Researcher: How does a binder cover a greasy patch of methionines and isoleucine while also satisfying an arginine on one side and a polar loop on the other? That is the problem at this site on the antibiotic biosynthesis monooxygenase from Sporichthya.

The target sequence is: MLLVARVPGITDPTEFQAEAEAALAALATRPGWVSGRIGRALDDPDCWVLVCEWDDVGSGRRGLTTGAVRIAIMPLMARLPNEPGTFEIVSCA

The starting minibinder, 71 residues long, is: SEEQEKEIAELILLIAFHLAFAIKHFREMLKEKRETGNKHKINFNRGKFLEHFSFVVIDAKKLIKKIKEAN

Co-folded model of the target and the binder:
């Protein structure tokens, strides 16, 4: 499963990066975690992206809904856009 | 105890967070029904409402149990 979240309009990049890193650290403790990446848009320095990967949809859903994880990721989740952010992986190269 | 008080405070915070997002998604669902009729956006917001509201119920049950144990 992928989580892809584009977060525009970040005014405090140090605070955002700390929140995103804390979220990734909490998620990384859960079974089926593969990787997490924090990116910054090359053409808009206030726009960031979070890209997370799990082995499967079940692992991703269980990870994101774990009680301790929900507390740790809450600041990041409050910033996310109102759009689909979780995806099934249908093809890899 | 301090640990019990922390657990209660965290459950209250989770309930408030999920309830706020449940309300937001419910309002967005109604707005899409009224303004666009976009089936995908309606279904997305309905799914998100149900997801957040389910956690409100789960966390509220845990909170009630924790309060009863503390007394």
């Amino acid at each position: 499963m992928l989580l892809v979240a584009r977060v525009p309009g970040i005014t405090d990049p140090t605070e955002f990066q700390a929140e995103a890193e804390a979220a990734l650290a909490a998620l990384a403790t859960r079974p089926g975690w593969v990787s997490g990446r924090i990116g910054r848009a090359l053409d808009d320095p206030d726009c960031w992206v979070l890209v997370c990967e799990w082995d499967d949809v079940g692992s991703g859903r269980r990870g994101l809904t774990t009680g301790a994880v929900r507390i740790a990721i809450m600041p990041l989740m409050a910033r996310l856009p109102n759009e689909p952010g979780t995806f099934e992986i249908v093809s890899c190269a | 105890s301090e640990e019990q008080e922390k657990e209660i405070a965290e459950l209250i915070l989770l309930i408030a967070f999920h309830l706020a997002f449940a309300i937001k998604h419910f309002r967005e669902m109604l707005k899409e029904k009224r303004e666009t009729g976009n089936k995908h956006k309606i279904n997305f917001n309905r799914g998100k409402f149900l997801e957040h509201f389910s956690f409100v119920v789960i966390d509220a049950k845990k909170l009630i149990k924790k309060i009863k144990e503390a007394n």

Modeller: Every structure and outcome here is a computed prediction, untested by experiment. Each variant is compared with the parent, meaning the best design so far, and substitutions are always in the binder.

Researcher: What happens with E10L, L13T, E28A and D59N?

Modeller: That set is predicted to be very harmful. In the parent, E10 rests on target I71, L13 on target M74, and E28 grazes target N82, while D59 forms a salt bridge with target R70. The variant has no reliable placement. Losing that charge pair and shrinking the hydrophobic side chain at 13 could both contribute.

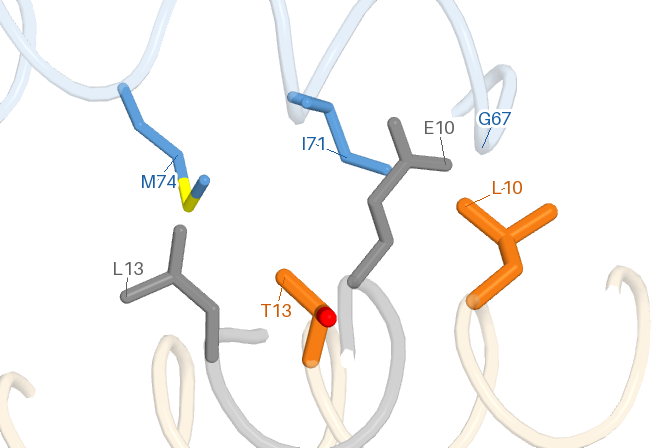
L13T and E10L near target G67, I71 and M74, with old side chains gray, new ones orange and target residues blue. The close-ups each come from a single predicted structure, whose polar contacts are dashed; the text counts only contacts that most of the models share.

Researcher: And F55N with D59R?

Modeller: This variant is expected to be a much weaker binder. F55 lies against target T65 and R70, and D59 pairs with that arginine. The new contacts are uncertain, but the substitutions probably strip away R70's aromatic cover and confront it with another positive charge.

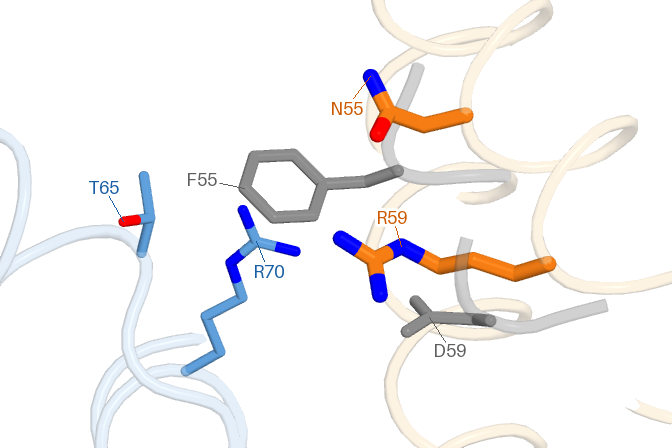
F55N and D59R beside target T65 and R70.

Researcher: What about F17I, H18E, H25Y and E28S?

Modeller: The variant underperforms in silico. F17 covers target M74, M77 and A78, while H18 and H25 hydrogen-bond to target R70 and N82, respectively. Packing and polar partners change together, and without a dependable structure I cannot separate their effects.

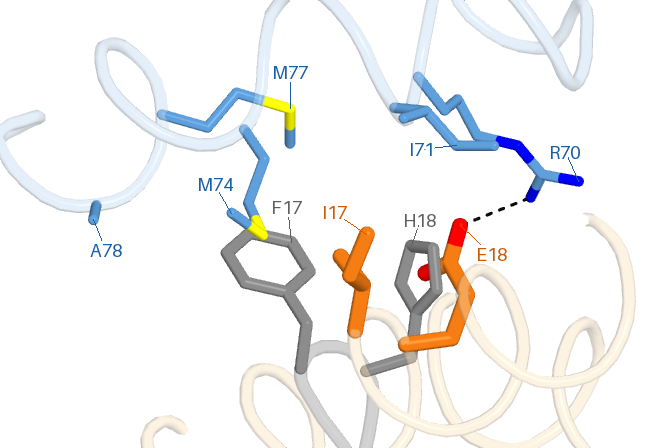
F17I and H18E with target R70, I71, M74, M77 and A78.

Researcher: How do L14K and F55Y fare?

Modeller: By the model, they make binding far less likely. L14 nestles among target R70, I71 and M74, so lysine would plausibly put a charge in greasy surroundings beside an arginine. Tyrosine adds a hydroxyl where F55 meets target T65. Neither new side chain is placed with confidence.

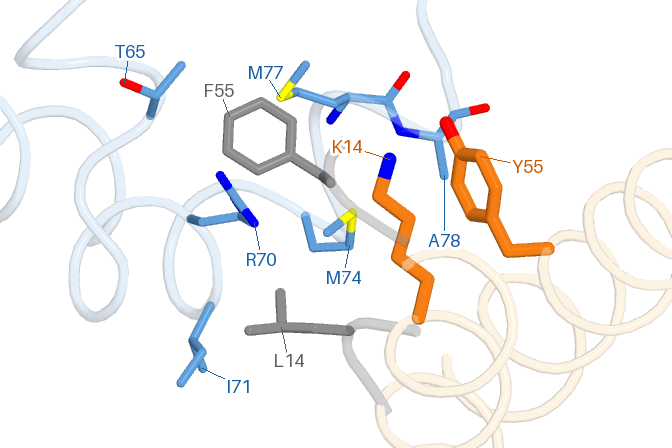
L14K and F55Y with target T65, R70, I71, M74, M77 and A78.

Researcher: Suppose the substitutions are E10F and F17W.

Modeller: They are predicted to be strongly harmful. Both add bulk, at 10 against target I71 and at 17 against the target's methionines. Crowding is a reasonable guess, though no clear complex emerges to confirm it.

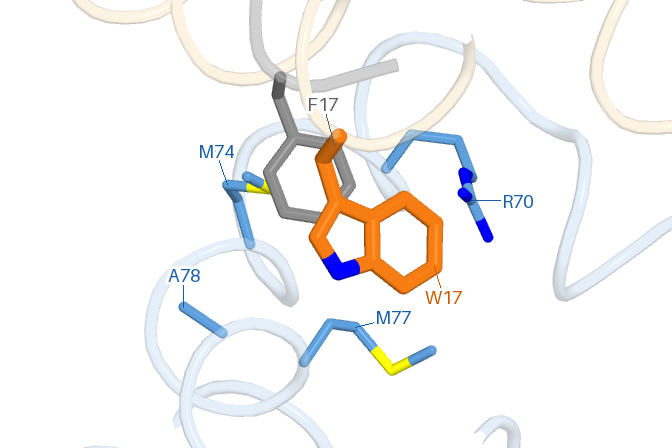
F17W near target R70, M74, M77 and A78.

Researcher: What does L14Y do alongside F55Y?

Modeller: The pair underperforms badly in silico. Both original side chains lean on target R70, and larger, more polar replacements may fit poorly around it. The binding geometry is unresolved, and since F55Y also accompanies L14K, either position could be responsible.

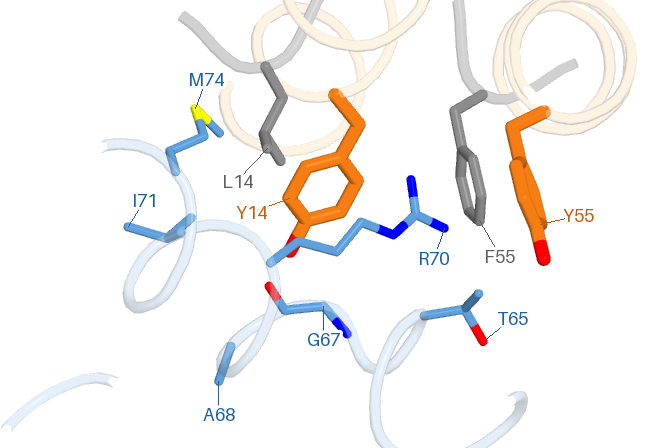
L14Y and F55Y with target T65, G67, A68, R70, I71 and M74.

Researcher: And F17K with D59W?

Modeller: Much weaker binding is expected. The complex is ill defined, but the chemistry looks mismatched at both places: lysine brings charge to the patch around target M74, and tryptophan cannot replace the salt bridge to target R70.

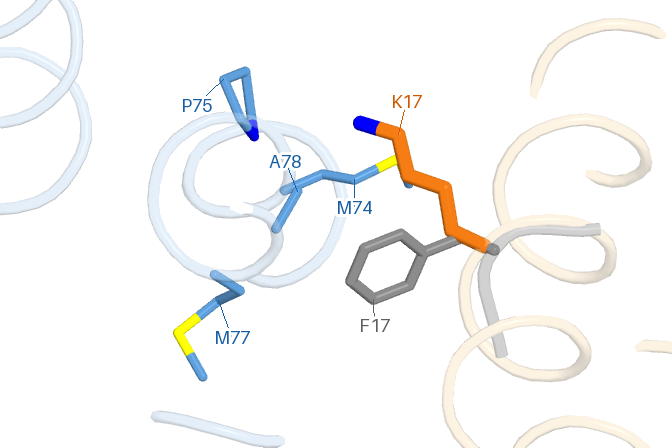
F17K near target M74, P75, M77 and A78, with the variant laid onto the parent's pose.

Researcher: How about L14V, F17L, H18E and F21Y?

Modeller: That variant is far less likely to bind, by the model. It shrinks the side chains at 14 and 17 on target M74, replaces the histidine bonded to target R70, and adds a hydroxyl to the ring touching target A78. It finds no settled position, and no single substitution can be blamed.

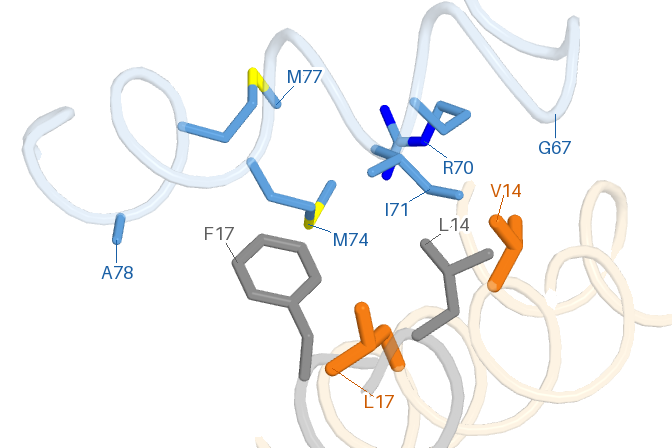
L14V and F17L with target G67, R70, I71, M74, M77 and A78.

Researcher: What comes of H25L, F44A, F55Q and D59F?

Modeller: Together they are predicted to be very harmful. F44 lies across the target's loop at N82, E83 and P84, and alanine removes its ring. Leucine cannot keep H25's hydrogen bond, while target R70 loses its original aromatic and acidic partners. The new arrangement is uncertain, but both ends of the interface probably suffer.

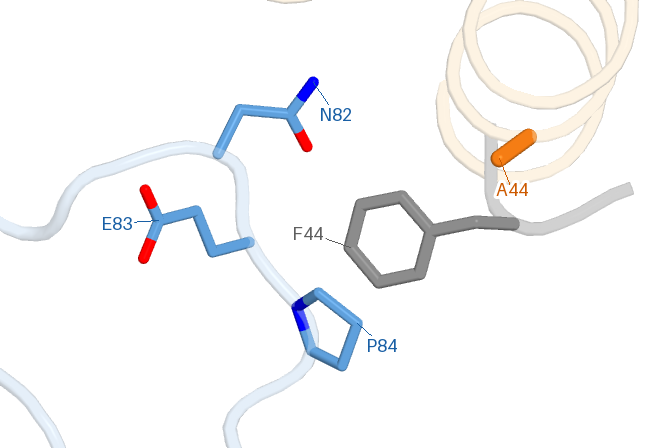
F44A beside target N82, E83 and P84.

Researcher: And E10L with L14I?

Modeller: This one is expected to be a weaker binder, so the starting design remains the parent. Both positions touch target I71, where hydrophobic replacements seem reasonable. The old contacts do not explain the loss, and the new ones are unreliable.

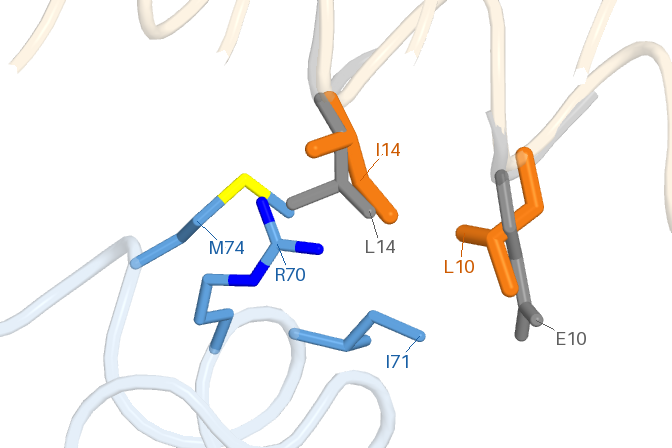
L14I and E10L near target R70, I71 and M74.

Researcher: What about F17L, F21L, F53L and K62S?

Modeller: This variant greatly outperforms in silico and becomes the parent. L17 keeps the contacts with target M74, M77 and A78, while L21 meets M77 where phenylalanine meets A78. H18 also gains packing against target M77, although L14 loses target I71. Serine at 62 removes a positive charge near target R70, and position 53 has no persistent target contact with either side chain.

Less repulsion and a better fit around the methionines are plausible reasons, but neither is isolated. F17L also appears in an earlier losing set, so its companions matter.

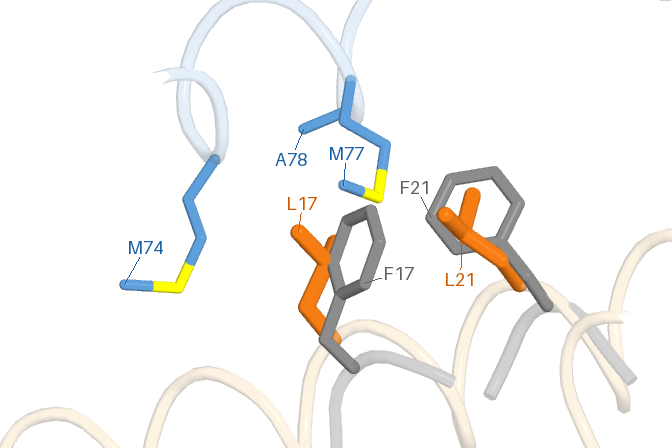
F17L and F21L against target M74, M77 and A78.

Researcher: On that parent, what do H18D and F55E do?

Modeller: They make binding much less likely, by the model. Acids near target R70 might look attractive, but these replace H18, which bonds to it and touches target M77, and F55, which covers it. No trustworthy pose results, suggesting that extra negative charge cannot stand in for that packing.

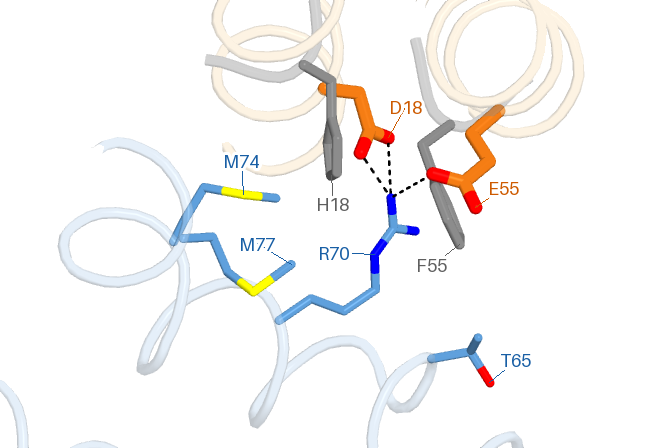
H18D and F55E with target T65, R70, M74 and M77.

Researcher: And H18S with F44Y?

Modeller: The combination is predicted to be highly harmful. Serine is probably too short to reach target R70 and M77 as histidine does, and tyrosine adds a hydroxyl by the target's loop. With the placement in doubt, the cost of each is unknown.

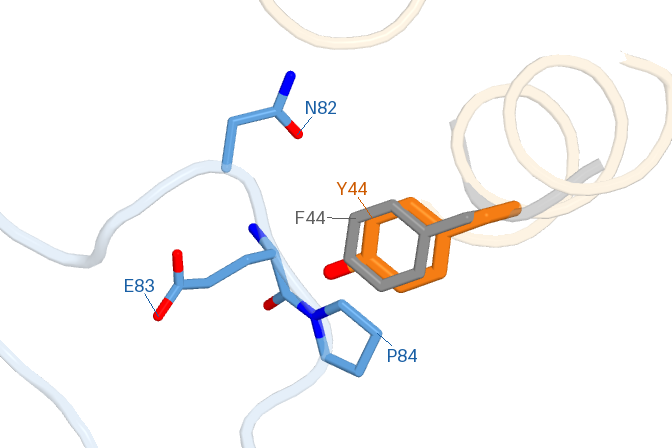
F44Y near target N82, E83 and P84, with the variant superimposed on the parent's pose.

Researcher: How do E10K and E28S fare?

Modeller: They are predicted to be helpful, and both carry forward into the new parent. K10 still rests on target I71, presumably through its hydrocarbon stem. S28 hydrogen-bonds to target N82, which glutamate only brushes. That bond may explain the gain, though E28S is never seen alone and also belongs to an earlier losing set.

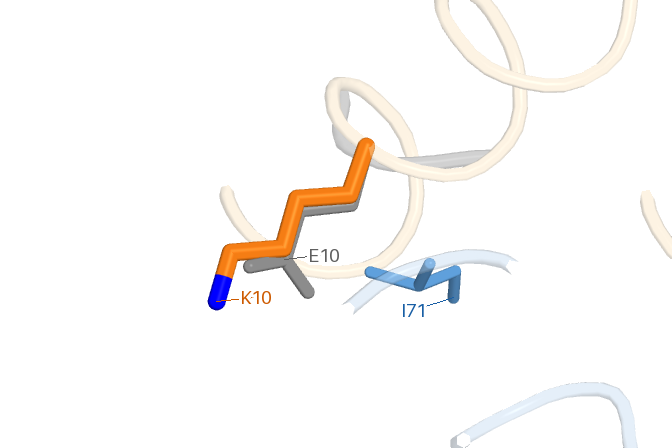
E10K beside target I71.

Researcher: What happens with L17K and H18R?

Modeller: The variant underperforms severely in silico. The binder sits differently, with K17 hydrogen-bonding to the backbone of target A78 in place of leucine's hydrophobic packing. R18 loses histidine's contacts and brings a like charge close to target R70. The new bond apparently cannot repay those costs.

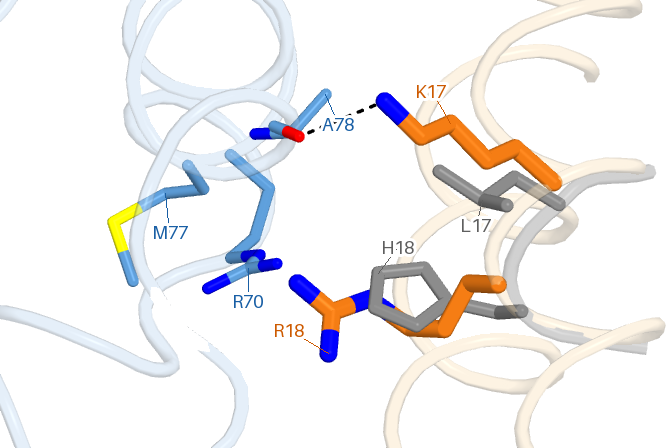
H18R and L17K near target R70, M77 and A78, with the parent laid onto the new pose.

Researcher: And N45D with D59E?

Modeller: That variant is expected to be a far weaker binder. D45 retains the hydrogen bond to target N82, and E59 keeps the salt bridge to target R70 while adding packing against it. However, H18 loses its hydrogen bond to that arginine. The longer acid may disturb the local geometry, or the new charge at 45 may be unwelcome, but the contacts hardly explain so large a drop.

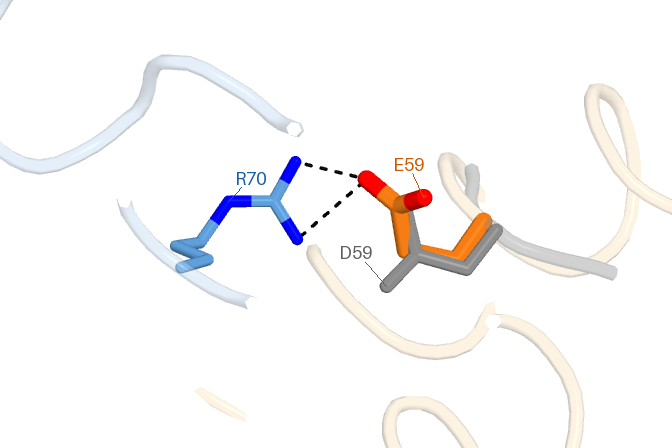
D59E beside target R70.

Researcher: What about L13I, L14Y, H18D and H25T?

Modeller: By the model, binding becomes far less likely. L13 and L14 press on target M74, and L14 and H18 engage target R70, whereas H25 only skims target N82 in this parent. Disruption of the central contacts seems the likelier cause, though the variant's own contacts are unresolved.

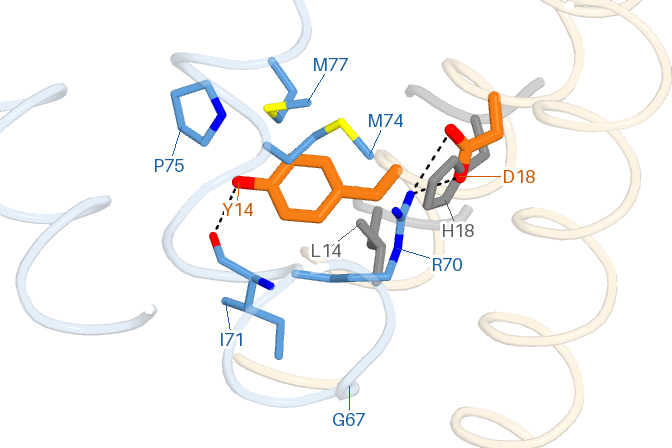
L14Y and H18D with target G67, R70, I71, M74, P75 and M77.

Researcher: And L13F with L17E?

Modeller: They are predicted to be very harmful. Phenylalanine adds bulk against target M74, and glutamate puts a charge where leucine covers target M74, M77 and A78. No convincing complex forms in the prediction. As with lysine at 17, the cost of burying a charge is a likely contributor.

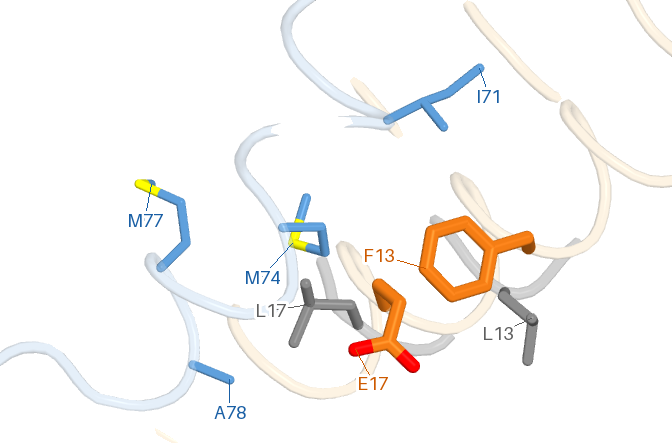
L17E and L13F near target I71, M74, M77 and A78.

Researcher: Which design comes out best overall?

Modeller: The one carrying E10K, F17L, F21L, E28S, F53L and K62S. It is expected to be a much stronger binder than the starting design, and its interface is predicted with confidence.

Its sequence is: SEEQEKEIAKLILLIALHLALAIKHFRSMLKEKRETGNKHKINFNRGKFLEHLSFVVIDAKSLIKKIKEAN

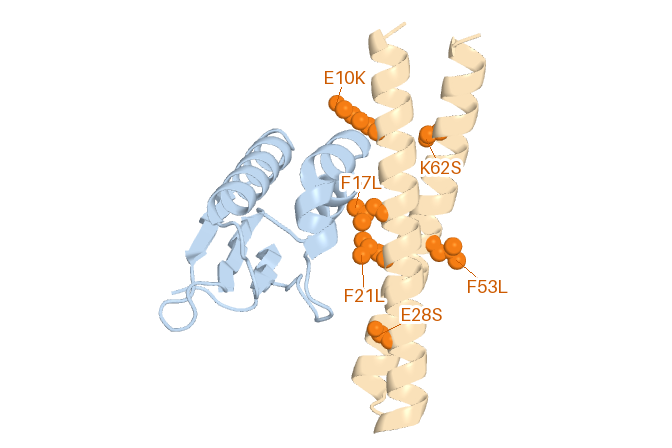
The whole final complex, with the target pale blue, the binder pale orange and side chains that differ from the start as orange spheres.

Researcher: So what does this target want from a binder?

Modeller: The predictions favor leucines at binder positions 13, 14, 17 and 21, forming a hydrophobic stripe along the first helix over target M74, M77 and A78, with K10 resting on target I71. Around target R70, they favor a hydrogen bond from H18, aromatic cover from F55 and a salt bridge from D59, with a small neutral residue at 62. At the target's loop, they favor F44 for packing and the neutral, polar S28 and N45 for hydrogen bonds to target N82.

They disfavor variants with charge at 14 or 17, added positive charge near target R70, or replacements for H18, F44, F55 or D59, even conservative ones. Because every variant combines substitutions, these are preferences inferred from groups, and each residue's share remains uncertain.